# A nanobody against an HMA domain-containing protein

The starting design is a 119-residue nanobody whose CDR2 and CDR3 loops sit against a helix of an HMA domain-containing protein from Parolsenella catena. Every structure here, and every gain, loss or lack of change, is estimated by computation rather than measured.

Target sequence: MPARDPLGRRGGDCAAGANDNIEKGCIMNYTIKTQGIMCGHCEAKVESALLAVAGVTDAEADHETNVVTVEAEGVEPEQLKAAIEGASDTYKVLEVAAQ

Starting nanobody: EVQLQESGGGLVQAGGSLRLSCAASGRTDSIDAIGWFRQAPGKEREFVAEIWFIIDRTYYADSVKGRFTISRDNAKNTVYLQMNSLKPEDTAVYYCAADVRGYDGYNYWGQGTQVTVSS

A model of the two together, with the target as the first chain:
Amino acid sequence: MPARDPLGRRGGDCAAGANDNIEKGCIMNYTIKTQGIMCGHCEAKVESALLAVAGVTDAEADHETNVVTVEAEGVEPEQLKAAIEGASDTYKVLEVAAQ
Amino acid sequence: EVQLQESGGGLVQAGGSLRLSCAASGRTDSIDAIGWFRQAPGKEREFVAEIWFIIDRTYYADSVKGRFTISRDNAKNTVYLQMNSLKPEDTAVYYCAADVRGYDGYNYWGQGTQVTVSS
Repeated sequence: MPARDPLGRRGGDCAAGANDNIEKGCIMNYTIKTQGIMCGHCEAKVESALLAVAGVTDAEADHETNVVTVEAEGVEPEQLKAAIEGASDTYKVLEVAAQ
Repeated sequence: EVQLQESGGGLVQAGGSLRLSCAASGRTDSIDAIGWFRQAPGKEREFVAEIWFIIDRTYYADSVKGRFTISRDNAKNTVYLQMNSLKPEDTAVYYCAADVRGYDGYNYWGQGTQVTVSS
């Protein structure tokens, strides 16, 4: 069970996302289903593109499952999709799920 | 447009070392990775090593692991390939190449530098 306190954060949605000051302690975890990631070079390319997005602190792509996991603060799912699909025209994002 | 220029090739005895350089110019801010490839006469070009800038990770072909080291100097837009314990089978033209954002694979290539390892 996630625990919550004024400065502590667990995965999932932050309270009242309308307040930008609260977002500094709000780390979100995403699981992203993709297509087109076929090798270790592709994993590095996707991870590099995601880590270039301000707020992304960790990214791991797996070419065997085409699942990408991302840890980020203050990032919208559309930014993650744009980063992955912008890395190559062969990558497609099927689903972005916050945990 | 990205331009790449290799240097540092030459003739060396087996067991020796060489350091190759790849100087990048032009739109270098779009480069995500620099890789080294080699092509021996009559063979296909093969991957040797690569370095990814943002994630700061390096990858090597099995044939060179433990002998070659790729590194970079961020201030100079230059990537190095330190080649130690060289063998005659390392003889090839060595190319650096750039993987740029938005495109698959390595789309910009240098002209190559010859490495010859004598027994």

Numbering runs sequentially along each chain, not by an antibody scheme. In CDR2, Trp52, Ile54 and Ile55 cover the target helix from His41 to Ala52, while Glu50 hydrogen-bonds to target His41 and Arg57 pairs with target Glu47. CDR3 engages target Lys45 and reaches the region around target Ala87 and Ser88.

Each candidate alters the incumbent, the best design so far, and is compared with it. Substitutions are always in the nanobody.

## The loops along the target helix

Q: What do Val100→Asn and Asp104→Val do in CDR3?

A: The pair is predicted to be deleterious. Val100 makes a backbone hydrogen bond to target Lys45, and Asp104 rests on target Ser88, near the like-charged Asp89. The candidate has no reliable pose, so neither substitution can be singled out.

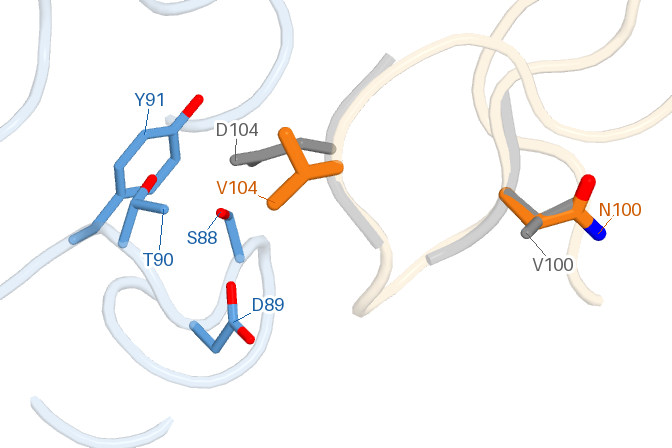
Asp104→Val and Val100→Asn overlaid on the earlier pose near target Ser88 to Tyr91, with old side chains gray, new ones orange and target residues blue. In every panel, a dashed line is a polar contact in that particular model; the description keeps to bonds found in a majority of the models.

Q: How do Ile55→Lys and Asp99→Asn fare?

A: Predicted binding is reduced, and the placement becomes uncertain. Ile55 lies against target Ala44, Glu47, Ser48 and Leu51, while Asp99 hydrogen-bonds to target His41 and forms a salt bridge with Lys45. Adding charge at the packing site or removing it from the bridge could each be costly.

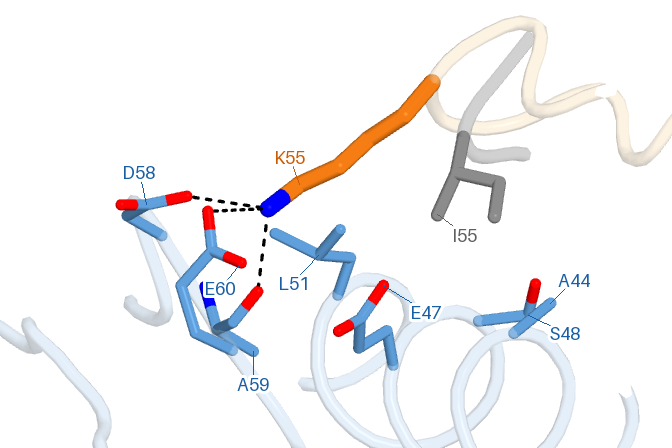
Ile55→Lys beside target Ala44, Glu47, Ser48 and Leu51.

Q: What about Trp52→Lys with Tyr103→Trp?

A: This candidate is predicted to bind worse and has no dependable pose. Trp52 covers target His41, Ala44, Lys45 and Ser48, and Tyr103 bonds to Lys45 through the backbone. Lysine would replace a broad ring with a positive charge near Lys45, though either substitution may contribute.

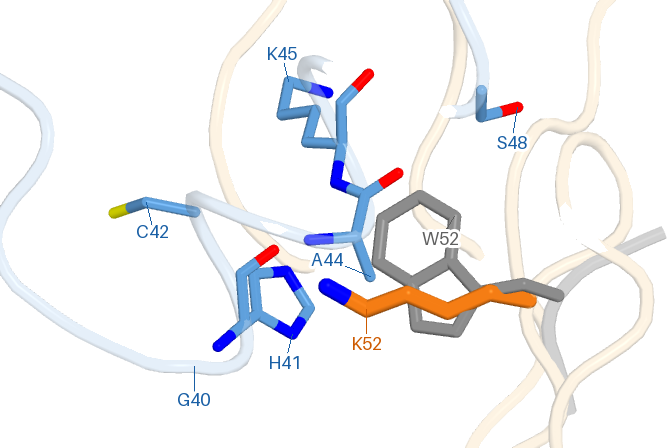
Trp52→Lys overlaid on the earlier pose near target His41, Ala44, Lys45 and Ser48.

Q: What does Trp52→Tyr do alone?

A: It is predicted to be harmful, leaving the pose unresolved. Tyrosine is aromatic too, so tryptophan's larger surface or particular shape probably matters on this helix.

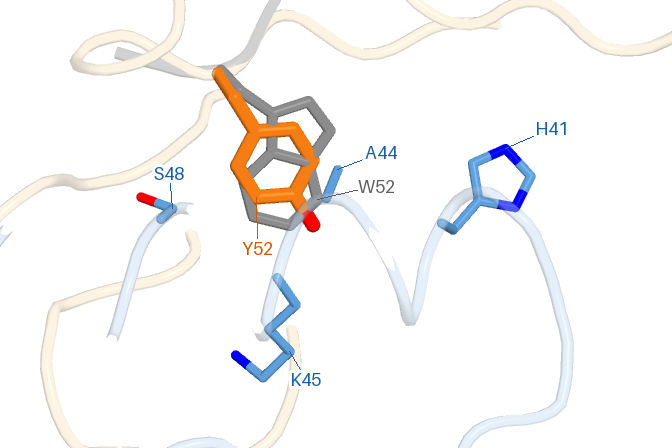
Trp52→Tyr beside target His41, Ala44, Lys45 and Ser48.

## The CDR2 tip and its surroundings

Q: What follows from Ile54→Leu and Gly105→Lys?

A: Predicted binding is essentially unchanged. Leu54 meets target Leu51 and Ala52 just as isoleucine does. Nanobody residue 105 goes from grazing target His41 to grazing Lys45, and CDR1's Asp32 settles against target Ser48. The incumbent stays.

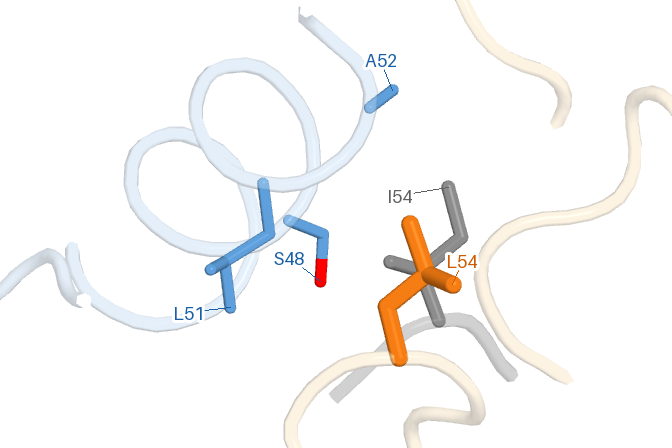
Ile54→Leu beside target Ser48, Leu51 and Ala52.

Q: And Ile54→Arg with Tyr103→Glu?

A: Together they are predicted to be neutral and are not kept. Arg54 holds on to target Ala52 but not Leu51. Glu103 preserves the backbone bond to target Lys45, which may explain why so different a side chain is tolerated here.

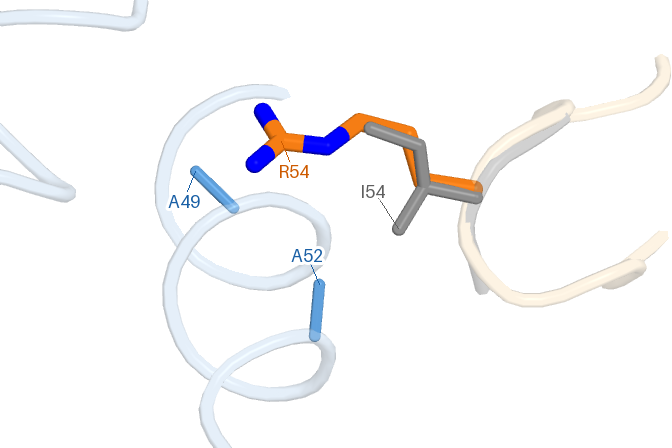
Ile54→Arg near target Ala49 and Ala52, with the old binder overlaid on the new pose.

Q: How does Trp52→Ala combine with Gly102→Leu?

A: The candidate comes out behind in the prediction and cannot be placed reliably. Alanine removes the ring that covers the helix. Leucine adds bulk where Gly102 bonds backbone to backbone with target Ala87. Either could be responsible.

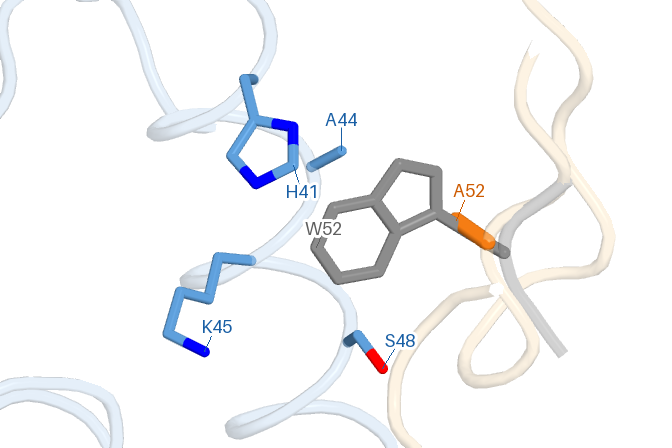
Trp52→Ala overlaid on the earlier pose near target His41, Ala44, Lys45 and Ser48.

Q: What happens with Ile54→Val and Asp99→Asn?

A: Predicted binding is reduced, with no trustworthy pose. Valine has less reach toward target Leu51 and Ala52, and asparagine cannot form a salt bridge with target Lys45. Both candidates carrying Asn99 fall behind, which casts suspicion on it without isolating it.

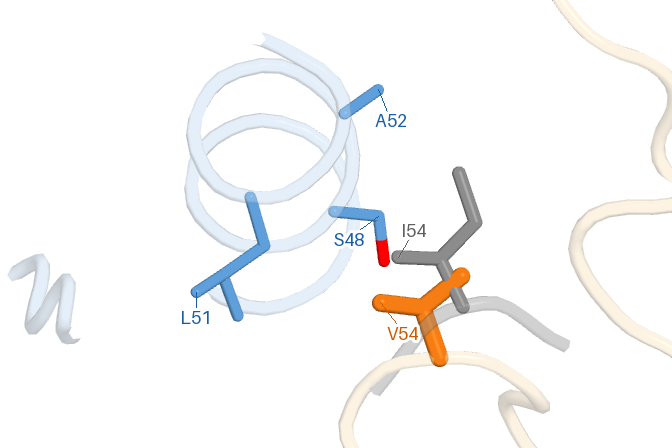
Ile54→Val beside target Ser48, Leu51 and Ala52.

Q: What is the effect of Trp52→Val by itself?

A: It is predicted to be deleterious, and no clear pose emerges. Valine is hydrophobic but probably too small to span the helix from target His41 to Ser48.

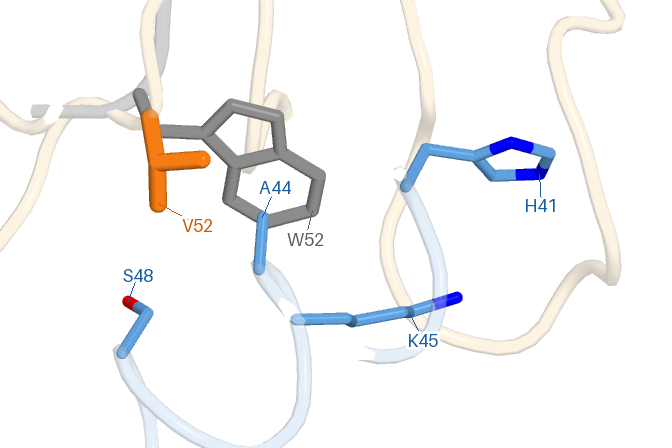
Trp52→Val beside target His41, Ala44, Lys45 and Ser48.

Q: What do Trp52→Glu and Ile54→Phe do together?

A: They are predicted to be harmful. Glutamate might in principle pair with target Lys45, and phenylalanine might cover Leu51, but no dependable pose supports either idea. Losing tryptophan's packing may be explanation enough.

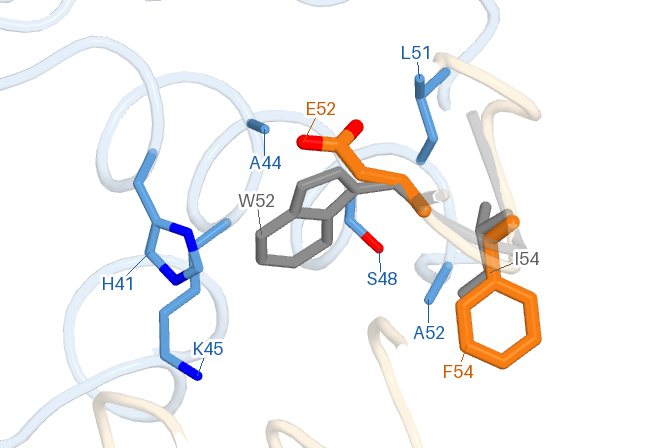
Trp52→Glu and Ile54→Phe overlaid on the earlier pose near target His41, Ala44, Lys45, Ser48, Leu51 and Ala52.

Q: How does Ile55→Leu fare?

A: It is predicted to be beneficial and becomes the incumbent. Leu55 retains target Ala44, Glu47 and Ser48 but loses Leu51, and nanobody Tyr59 leaves Ala44. These contacts do not explain the gain, though leucine's different branching may suit the helix.

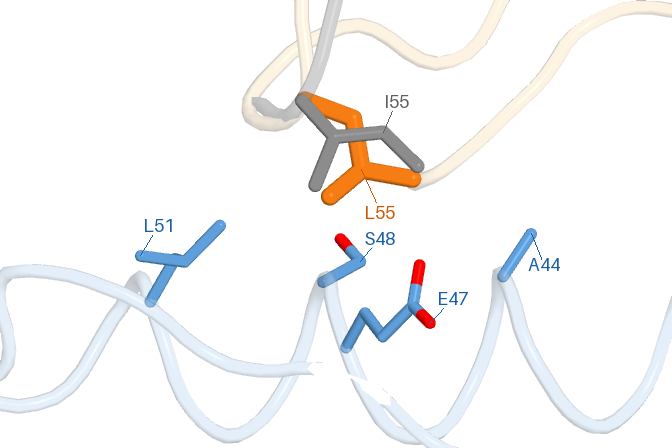
Ile55→Leu beside target Ala44, Glu47, Ser48 and Leu51.

## The target's Ser88 loop and the neighbouring helices

Q: What do Ile54→Leu and Asp104→Pro bring?

A: Predicted binding is improved, and both are carried forward. Leu54 touches target Ala52 but not Leu51. In the previous incumbent, Asp104 hydrogen-bonds to target Ser88 and Thr90 yet sits near the negative Asp89. Pro104 simply rests on Thr90, and nanobody Gly102 gains a backbone bond to Asp89. Relief of charge repulsion may contribute, although proline is not tested alone.

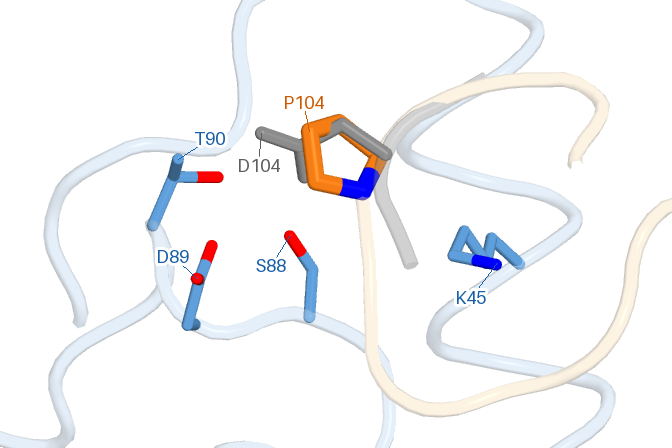
Asp104→Pro near target Lys45, Ser88, Asp89 and Thr90.

Q: What about Trp52→Phe with Tyr103→Glu?

A: The candidate is predicted to bind worse. Phe52 reaches target His41 but gives up Ser48, and nanobody Leu55 loses its packing on Ala44, Glu47 and Ser48. Glu103 keeps its backbone bond but lacks tyrosine's contact with target Asp89. Nanobody Asp32 gains a salt bridge to Lys45 and Tyr59 returns to Ala44, apparently too little to compensate.

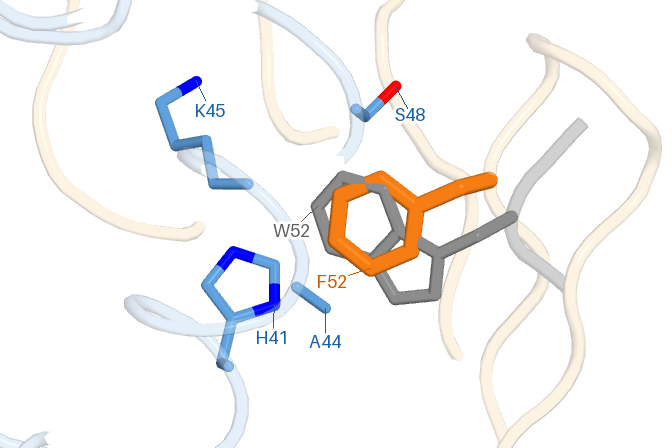
Trp52→Phe beside target His41, Ala44, Lys45 and Ser48.

Q: How do Asp32→Gln and Trp52→Val fare?

A: Predicted binding is sharply reduced, and the pose is uncertain. Asp32 only brushes target Ser48, whereas Trp52 lies across Ala44, Lys45 and Ser48. Valine's earlier result alone makes it the likelier cause.

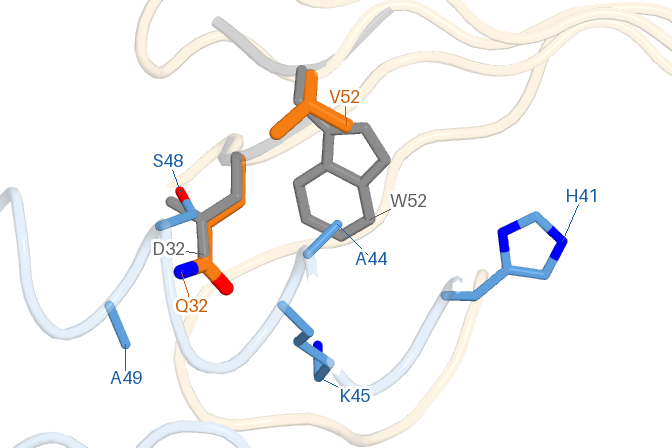
Trp52→Val and Asp32→Gln overlaid on the earlier pose near target His41, Ala44, Lys45, Ser48 and Ala49.

Q: What results from Leu54→Asn and Pro104→Thr?

A: The pair comes out behind in the prediction. Asn54 trades target Ala52 for a hydrogen bond to Ser48, Thr104 bonds to target Ser88 and Thr90, and nanobody Asp32 pairs with Lys45. However, Gly102 loses its backbone bond to target Asp89. New polar contacts may not repay the cost of shedding water.

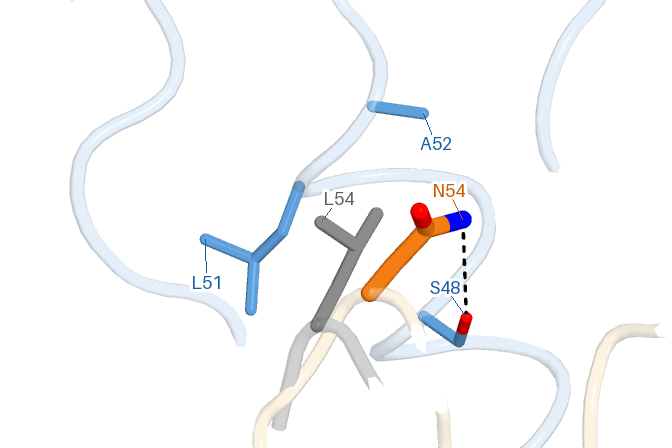
Leu54→Asn beside target Ser48, Leu51 and Ala52.

Q: What does Gly102→Arg do?

A: It is predicted to be harmful. Gly102 forms backbone-to-backbone hydrogen bonds with target Gly86, Ala87 and Asp89, whereas Arg102 merely skims Gly86. This close approach probably depends on glycine's small size or flexibility.

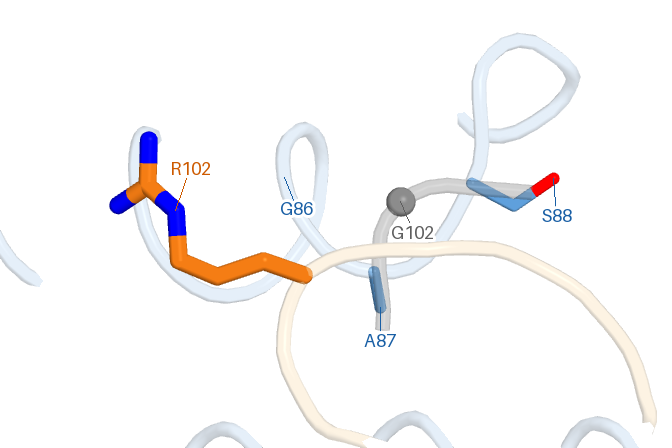
Gly102→Arg near target Gly86, Ala87 and Ser88.

## Around target His41 and Lys45

Q: What comes of Arg101→Pro and Gly105→Ile?

A: The candidate is predicted to bind far better and becomes the incumbent. Pro101, like arginine, makes only glancing contacts. Ile105 nestles against target His41, Cys42 and Lys45, where glycine hardly touches. Nanobody Phe47, in the framework, and Glu50 gain packing on His41, and Leu54 reaches target Leu51, although Pro104 leaves Thr90. Isoleucine plausibly fills a gap, while proline may stiffen the loop and removes a positive charge near Lys45. Their shares cannot be separated.

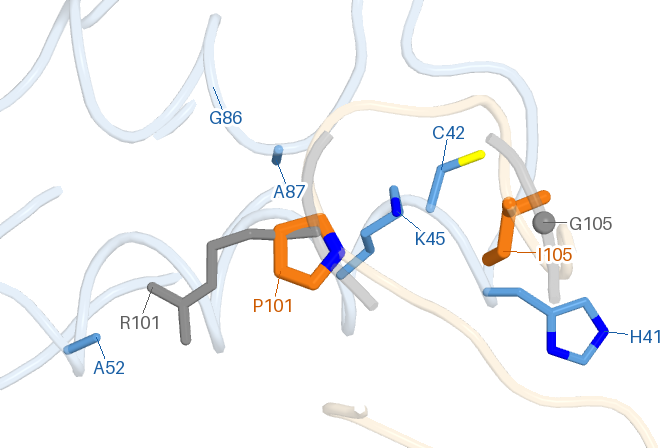
Gly105→Ile and Arg101→Pro near target His41, Cys42, Lys45, Ala52, Gly86 and Ala87.

Q: How do Glu50→Gln and Leu55→Asn fare?

A: They are predicted to be strongly deleterious, leaving no reliable pose. Glu50 hydrogen-bonds to and packs against target His41, and Leu55 now covers Ala44, Glu47, Ser48 and Leu51. Losing the charge of the first or the hydrophobic surface of the second could be responsible.

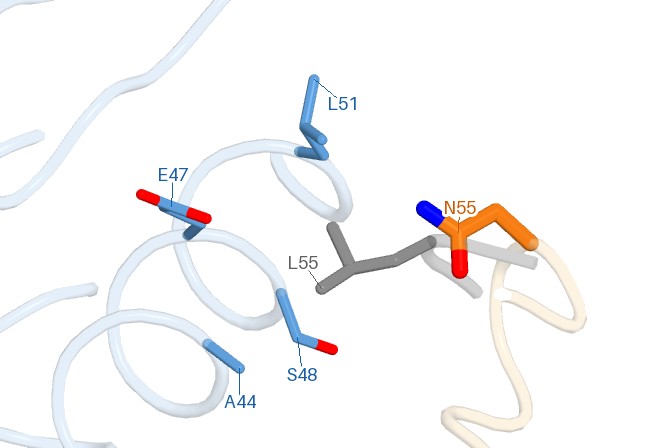
Leu55→Asn overlaid on the earlier pose near target Ala44, Glu47, Ser48 and Leu51.

## What this target wants from a binder

The best design carries Ile54→Leu, Ile55→Leu, Arg101→Pro, Asp104→Pro and Gly105→Ile. It is predicted to bind far better than the start, with a confidently modelled interface.

Final nanobody: EVQLQESGGGLVQAGGSLRLSCAASGRTDSIDAIGWFRQAPGKEREFVAEIWFLLDRTYYADSVKGRFTISRDNAKNTVYLQMNSLKPEDTAVYYCAADVPGYPIYNYWGQGTQVTVSS

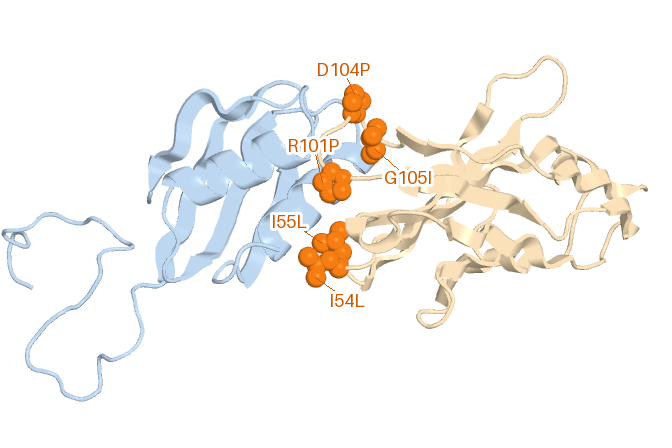
The final complex, with the target pale blue, the nanobody pale orange and side chains that differ from the start as orange spheres.

The predictions favor hydrophobic cover along the target helix: tryptophan at nanobody position 52, leucine at 55 and, less strictly, leucine at 54. They also favor Ile105 against target His41, Cys42 and Lys45, tested together with Pro101. Nanobody Glu50, Arg57 and Asp99 supply polar partners for target His41, Glu47 and Lys45 respectively, though none is tested alone.

In CDR3, the predictions favor glycine at 102 for close backbone pairing with target Gly86 and Ala87, and proline at 104, introduced alongside Leu54. Nanobody Val100 and Tyr103 add backbone bonds to target Lys45. The changes to avoid are replacing Trp52, even with another aromatic, and adding bulk at 102. Polar side chains at 55 and neutralizing Glu50 or Asp99 also look risky, though that evidence comes only from paired substitutions.